Scientist: The target is the Gag protein from Dreissena polymorpha: MERRFGSKELPETSRAKFQQATQQPGETLEDWADRVSTLATPAFRDLPDQFGQREAVSKFCQFCIDREAGKHVCFERPRTIQQAVDLVRHHQYVTQVVDGKKAKNMIKK

The starting minibinder is: SILRELLEELYELFKDVDEINAEIVQDIINRPISYDNKLYMIRSILQDVKDFIQMYPNADEIIDALKEIIAALEELIAQ

This is the structural model for those sequences.
């Protein structure tokens, strides 16, 4: 189906979609970040770029499935969504290494 | 105006702590943005600050000042 007369979403509808979005089961951090960026573009097109960027970073961090990592990254105040992705991955990696060492030490009789 | 004065106070609290929010508040004050869009941005900033305050339940003077500014802004924009 092809539509020559495009119907661009109103900002209110796009903002509602953005507000409802959370990371879904099975969605990678990269796919979640891409989806946040895709939803943020129409939602905040008529607002200052820095506001839209802040909203995207905040949405990404606050609504990760890994709430511990996401909360930690919110405190670090990343400027871009890619910085937020990198920080969440780093936090997850460090946590996994630390927990792996503790698990090895617990194996006895 | 009362709104401008409250936003200027909010800017002063952010400017050395949260550069991104400080610049956004400055945009709300200074740029020709529609009133409805200003309200949207203000409500978003206020919600984020309220979430931040929840993580620091014991007040210091900055947290108390933020709470007072938030309450005044919410009352003003609810008209």
């Amino acid at each position: 189906m092809e539509r020559r007369f495009g119907s661009k979403e109103l900002p209110e509808t796009s903002r509602a979609k953005f507000q409802q979005a959370t990371q879904q089961p099975g969605e990678t951090l990269e796919d979640w970040a891409d989806r946040v960026s895709t939803l943020a573009t129409p939602a905040f097109r008529d607002l200052p770029d820095q506001f839209g960027q802040r909203e995207a970073v905040s949405k990404f961090c606050q609504f990760c499935i890994d709430r511990e990592a996401g909360k930690h990254v919110c405190f670090e105040r990343p400027r871009t969504i890619q910085q937020a992705v990198d920080l969440v991955r780093h936090h997850q990696y460090v946590t996994q290494v630390v927990d792996g060492k503790k698990a090895k030490n617990m194996i006895k009789k | 105006s009362i709104l401008r004065e409250l936003l200027e106070e909010l800017y002063e609290l952010f400017k050395d702590v949260d550069e991104i929010n400080a610049e956004i508040v400055q945009d709300i004050i200074n740029r020709p943005i529609s009133y409805d869009n200003k309200l949207y941005m203000i409500r978003s900033i206020l919600q984020d600050v309220k979430d931040f305050i929840q993580m620091y339940p014991n007040a210091d003077e900055i947290i108390d000042a933020l709470k007072e500014i938030i309450a005044a802004l919410e009352e003003l924009i609810a008209q």

Every structure and every effect on binding here comes from computed models of the complex, not from measurement.

The first step makes I24A and D27S in the binder's second helix. What happens?

Colleague: Predicted affinity decreases. Binder I24 lies against target F51 and R54, while alanine reaches only R54. D27 rests on target P48, which serine merely grazes. Nearby, binder I20 shifts its contacts and E23 loses its hydrogen bond to target Q50. Shortening either side chain could be responsible. The start remains the running best.

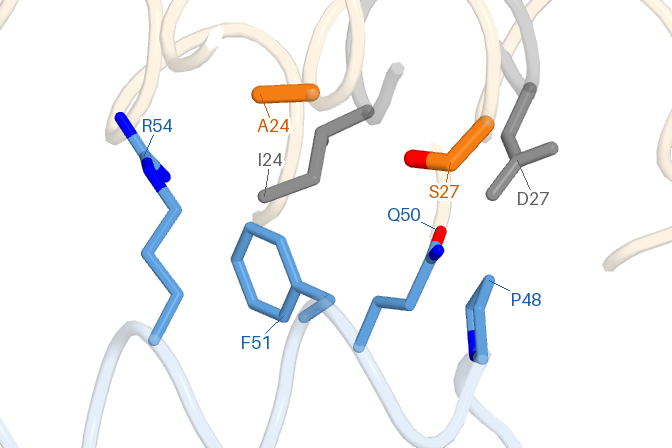
I24A and D27S beside target P48, Q50, F51 and R54, with old side chains gray, new ones orange and target residues blue. These views use one predicted model apiece and draw its polar contacts as dashes; the text follows the consensus of the predictions, so the two can differ.

Scientist: What about N37W, in the third helix?

Colleague: It brings a large predicted loss. Binder N37 hydrogen-bonds to target R15 and D46 and touches L47. Tryptophan still meets R15 and L47 but makes neither bond, which suggests that bulk cannot replace the small amide's polar contacts.

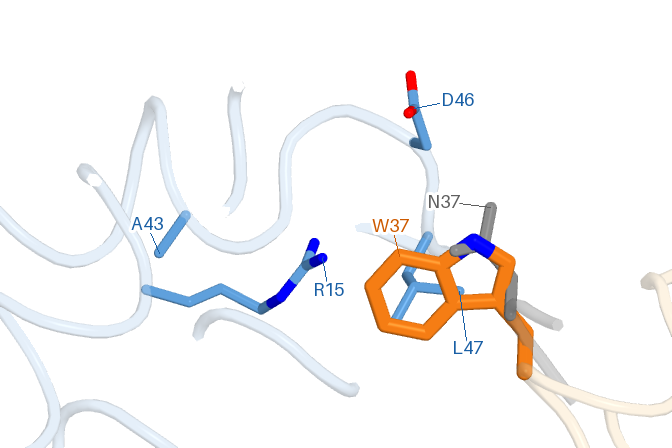
N37W with target R15, A43, D46 and L47.

Scientist: And E23D in the second helix, with M41L in the third?

Colleague: That pair comes out far behind in the prediction. Binder E23 hydrogen-bonds to target Q50, and M41 sits against the hydrophobic patch of target L47, P48 and F51. Aspartate has less reach, and leucine branches where methionine is flexible. The variant cannot be placed reliably on the target, however, and neither mutation can be singled out.

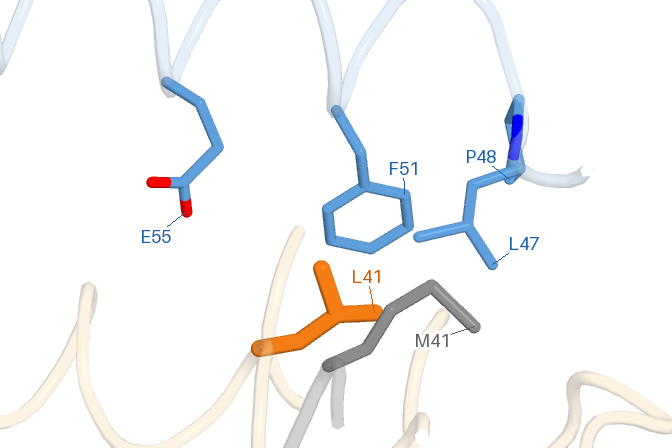
M41L with target L47, P48, F51 and E55.

Scientist: Suppose M41L comes with its neighbour Y40H instead?

Colleague: This too is a much poorer predicted binder, with no dependable docked arrangement. Binder Y40 spans target R15, F44 and F51. Histidine's smaller, more polar ring might cover them less well, but its effect is mixed with that of M41L.

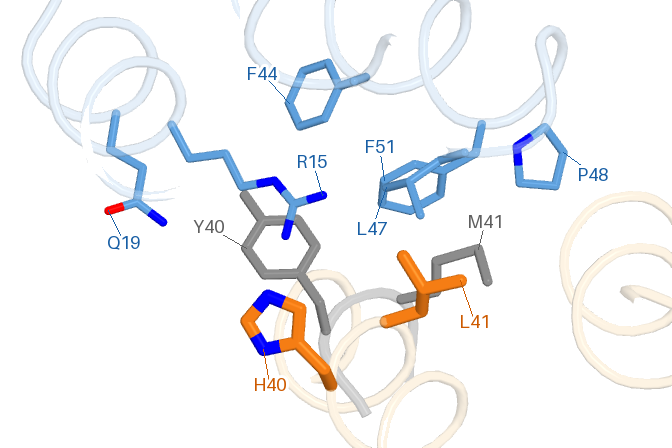
Y40H and M41L laid onto the earlier pose, near target R15, F44, L47, P48 and F51.

Scientist: What does Y40N do alone?

Colleague: Predicted affinity decreases sharply, and the binder's placement becomes uncertain. This isolates position 40. Tyrosine's broad ring probably suits the target's phenylalanines and the flat end of R15 in a way that a short amide cannot.

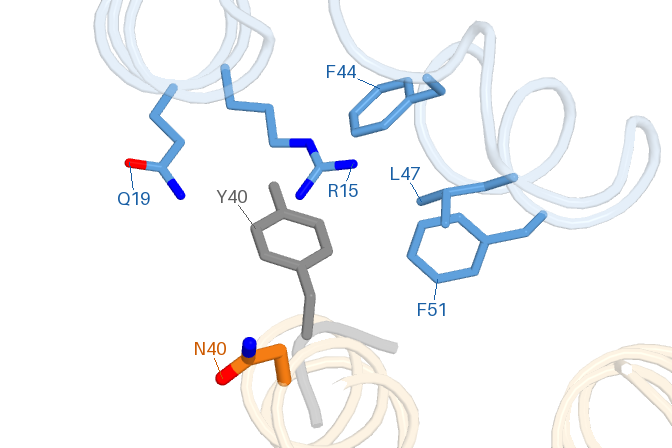
Y40N laid onto the earlier pose, near target R15, Q19, F44, L47 and F51.

Scientist: And M41Q alone?

Colleague: It is expected to hurt badly, and no clear binding mode emerges. Glutamine is about as long as methionine, so polarity is the likely problem. An amide against target L47, P48 and F51 would give up water with little hydrogen bonding in return.

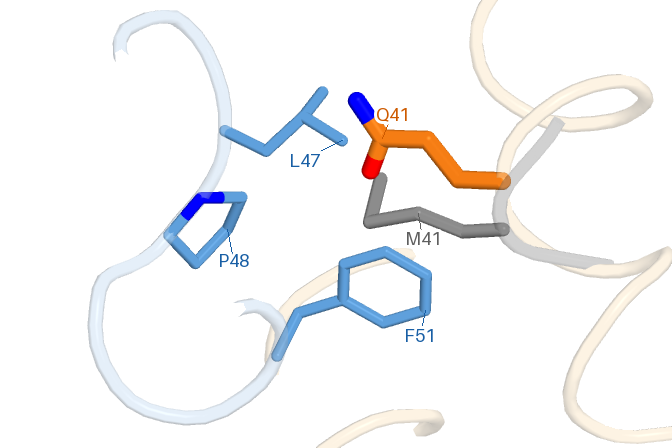
M41Q laid onto the earlier pose, near target L47, P48 and F51.

Scientist: A turn along the third helix, how does S44Y fare?

Colleague: It falls far behind in the prediction. Binder S44 fits against target F51 and hydrogen-bonds to E55. Tyrosine also has a hydroxyl, but carries it beyond a large ring. Crowding is plausible, though the modelled complex is too uncertain to show it.

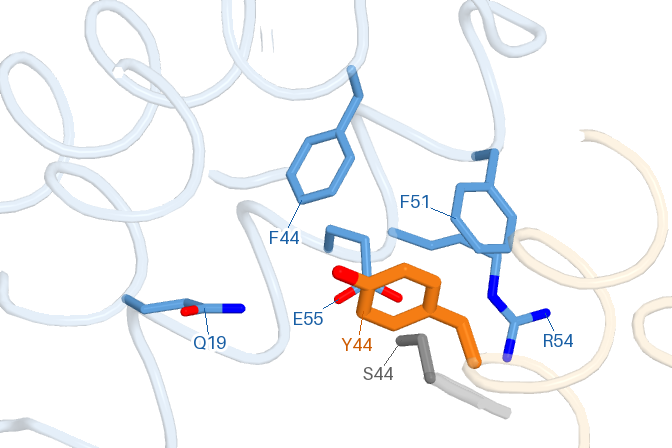
S44Y with target Q19, F44, F51, R54 and E55.

Scientist: What about I20E, early in the second helix?

Colleague: The predicted loss is large, with no reliable fit to the target. Binder I20 leans on target R54 and R79. Glutamate might seem a natural partner for them, but arginine also has a hydrocarbon stem, and nonpolar contact may matter more here than opposite charge.

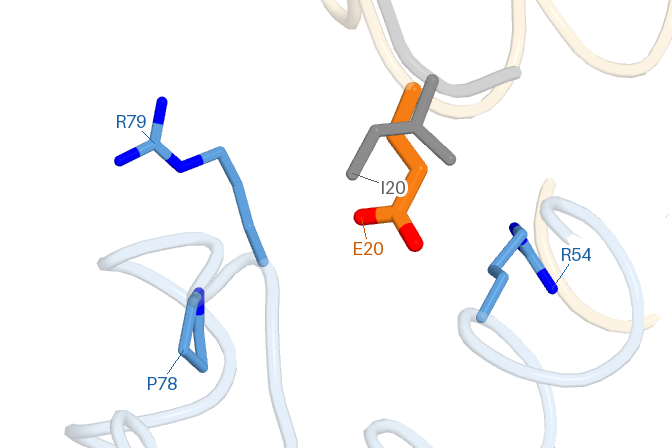
I20E laid onto the earlier pose, near target R54, P78 and R79.

Scientist: How do I24M and N37M do together, across the second and third helices?

Colleague: They make a far poorer predicted binder whose position is unresolved. Methionine cannot reproduce N37's hydrogen bonds to target R15 and D46, and at position 24 it changes the shape presented to target F51 and R54. Either could contribute.

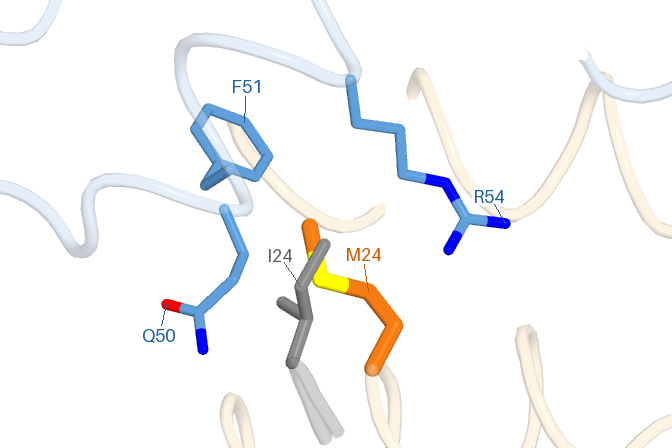
I24M with target Q50, F51 and R54.

Scientist: And D18S, in the loop before the second helix, with N37Y?

Colleague: Predicted affinity decreases greatly, and the new contacts cannot be read with confidence. Serine lacks the charge for D18's salt bridge to target R77, while tyrosine puts a ring where N37 bonds to target R15 and D46. That echoes N37W, but D18S may share the blame. None of the mutations so far is carried forward.

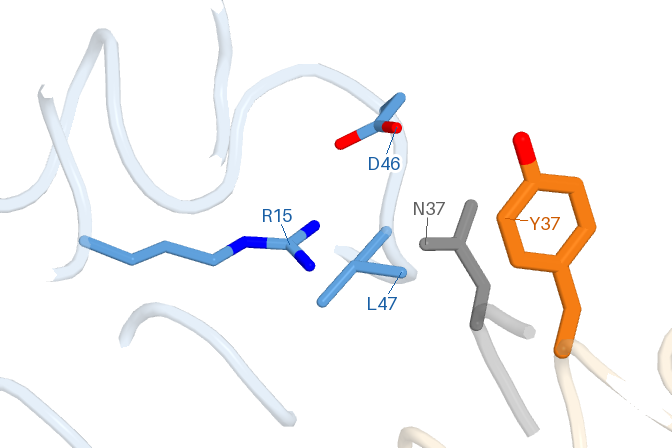
N37Y laid onto the earlier pose, near target R15, D46 and L47.

Scientist: What about M55L, in the loop after the third helix, with A59K in the fourth?

Colleague: They give a large predicted gain and become part of the running best. Leucine lies against target F75, as methionine does, and position 59 has no consistent target contact before or after. Binder F52 now meets target C74 and F75, while E23 loses some contact with target Q50. Leucine may help seat the loop, or lysine may act indirectly, but this step does not separate them.

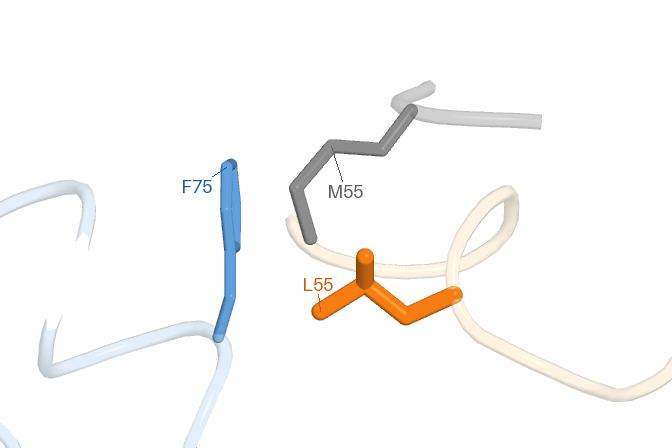
M55L beside target F75, with the old binder laid onto the new pose.

Scientist: On that background, what do M41F and D48Q do in the third helix?

Colleague: They come out far behind the running best in the prediction. Phenylalanine keeps target F51 but loses L47 and P48. Binder D48 forms salt bridges with target R54 and R77, whereas neutral glutamine contacts only R54, with a hydrogen bond. Binder F52 also leaves target F75, although I28 gains target P48. Both altered shape and lost charge could matter.

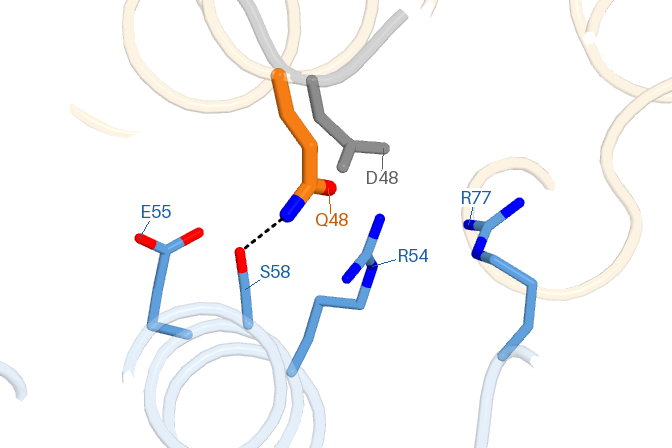
D48Q with target R54, E55, S58 and R77.

Scientist: How about I24T with M41L?

Colleague: That combination is expected to hurt a great deal. In the running best, I24 touches target Q50, F51 and R54, and threonine retains only F51. Leucine at 41 keeps target L47 and F51 but misses P48, and binder E23 loses its bond to target Q50. Together they seem to loosen the fit around F51.

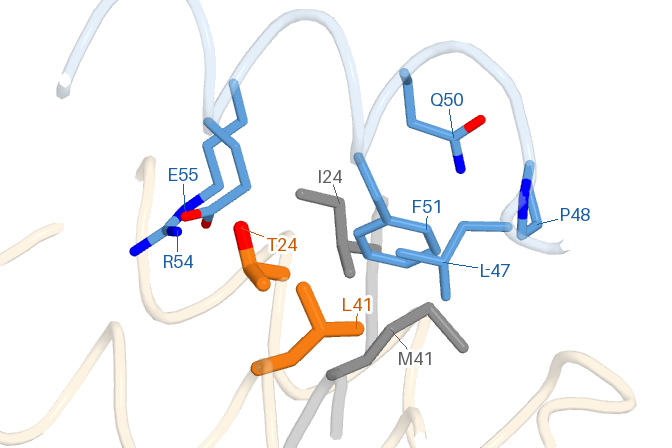
M41L and I24T with target L47, P48, Q50, F51 and R54.

Scientist: And M41I with the loop mutation L55S?

Colleague: The result is a poorer predicted binder. Isoleucine preserves the contacts with target L47, P48 and F51, but serine hardly reaches target F75. Binder E23 loses its bond to target Q50, and I33 parts from target P48. Uncovering F75 is a reasonable explanation, though M41I is not cleared.

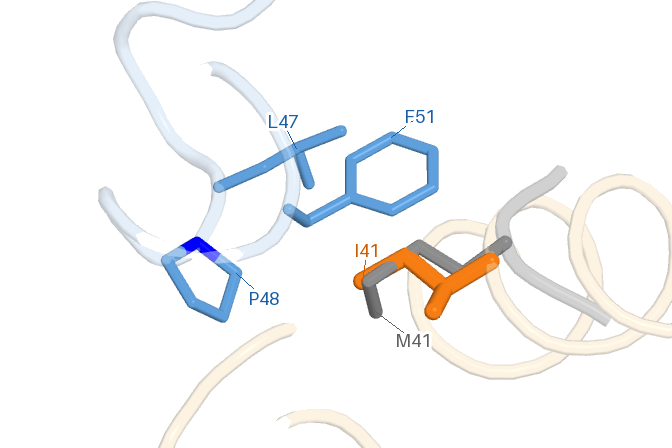
M41I with target L47, P48 and F51.

Scientist: What does M41Q do now that L55 and K59 are present?

Colleague: It again causes a large predicted loss and leaves the binder without a trustworthy placement. The same result on both backgrounds strengthens the inference that target L47, P48 and F51 need a nonpolar partner.

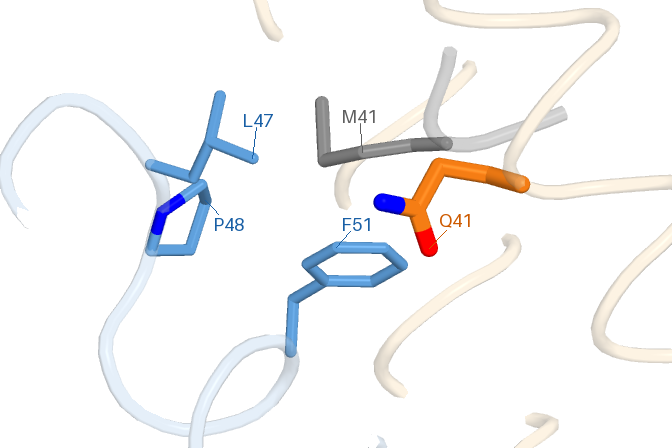
M41Q laid onto the earlier pose, beside target L47, P48 and F51.

Scientist: What follows from I20T in the second helix and Y40M in the third?

Colleague: Predicted affinity decreases. Threonine keeps target R54 but loses R79, which binder E19 now touches. Methionine keeps target F51 but gives up R15 and F44. Both cover less of the target, consistent with the single mutations at these positions, but their shares are unknown.

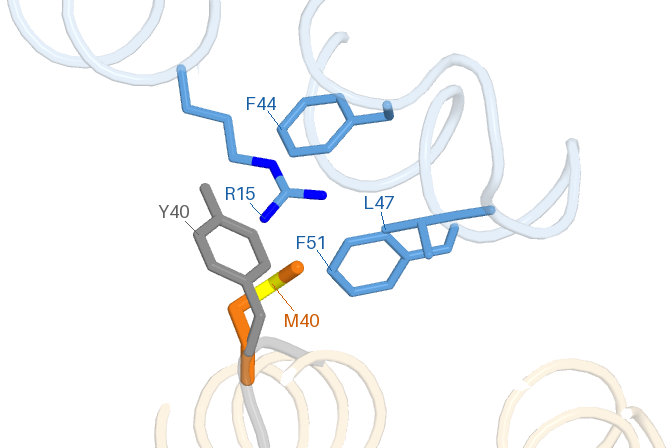
Y40M with target R15, F44, L47 and F51.

Scientist: And R31Q, in the loop between those helices?

Colleague: Predicted affinity is essentially unchanged. Binder R31 rests against target P48 and glutamine only brushes it, so this contact appears to contribute little. The running best keeps R31.

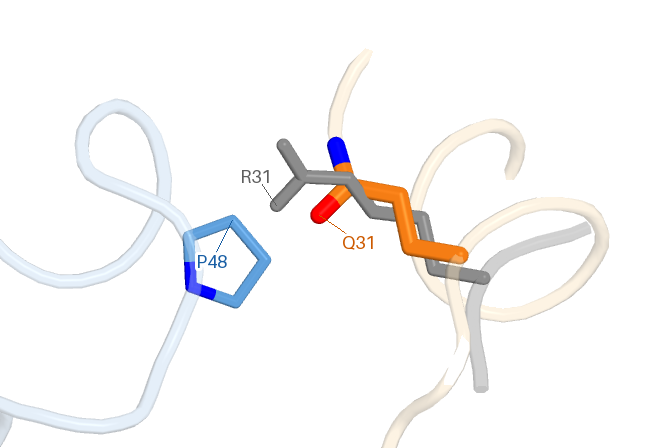
R31Q with target P48.

Scientist: What about F52R, just after the third helix?

Colleague: It comes out ahead in the prediction and is kept. Binder F52 lies against target Q62, C74 and F75. Arginine retains F75, reaches R77, and hydrogen-bonds to target S58 and the backbone of C74. Binder D51 also gains a hydrogen bond to target Q62. These bonds apparently outweigh the cost of placing a positive charge near R77.

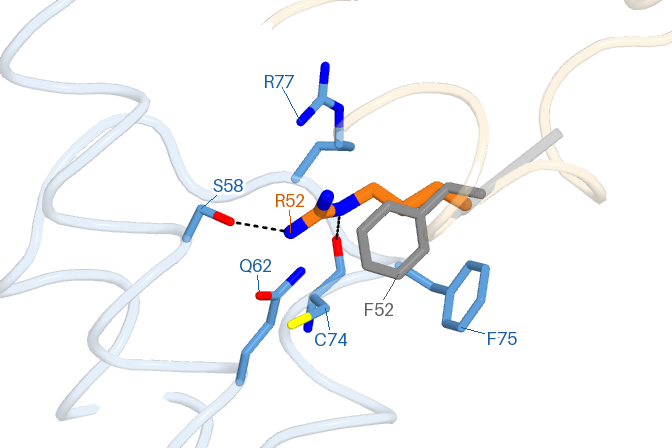
F52R with target S58, Q62, C74, F75 and R77.

Scientist: Which design is best overall?

Colleague: The one carrying F52R, M55L and A59K. It is a far better predicted binder than the start, with a confidently modelled interface. Its sequence is: SILRELLEELYELFKDVDEINAEIVQDIINRPISYDNKLYMIRSILQDVKDRIQLYPNKDEIIDALKEIIAALEELIAQ

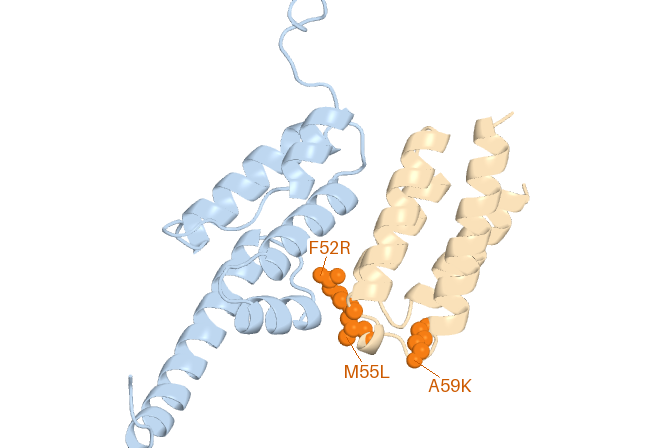
The whole final complex, with the target pale blue, the binder pale orange and side chains that differ from the start as orange spheres.

Scientist: So what does this target want from a binder?

Colleague: The predictions favor a close hydrophobic fit around target F51. On the binder, that means an aromatic Y40 reaching target R15 and F44, a flexible, nonpolar M41 against target L47 and P48, and isoleucines at 20 and 24 along target R54.

Around this core they favor small hydrogen-bonding residues: N37 for target R15 and D46, and S44 for target R54 and E55. Acidic D18, E19, E23 and D48 pair with the target's R54, R77 and R79 cluster, though no step isolates their value. Near target F75, the preference is for arginine at 52, which combines surface contact with hydrogen bonds, and leucine at 55, whose predicted benefit is seen only alongside K59.

The predictions argue against large rings at 37 or 44, an amide at 40 or 41, and a negative charge at 20. Smaller residues at 24 or 55 also look unfavorable, though that evidence comes only from paired mutations.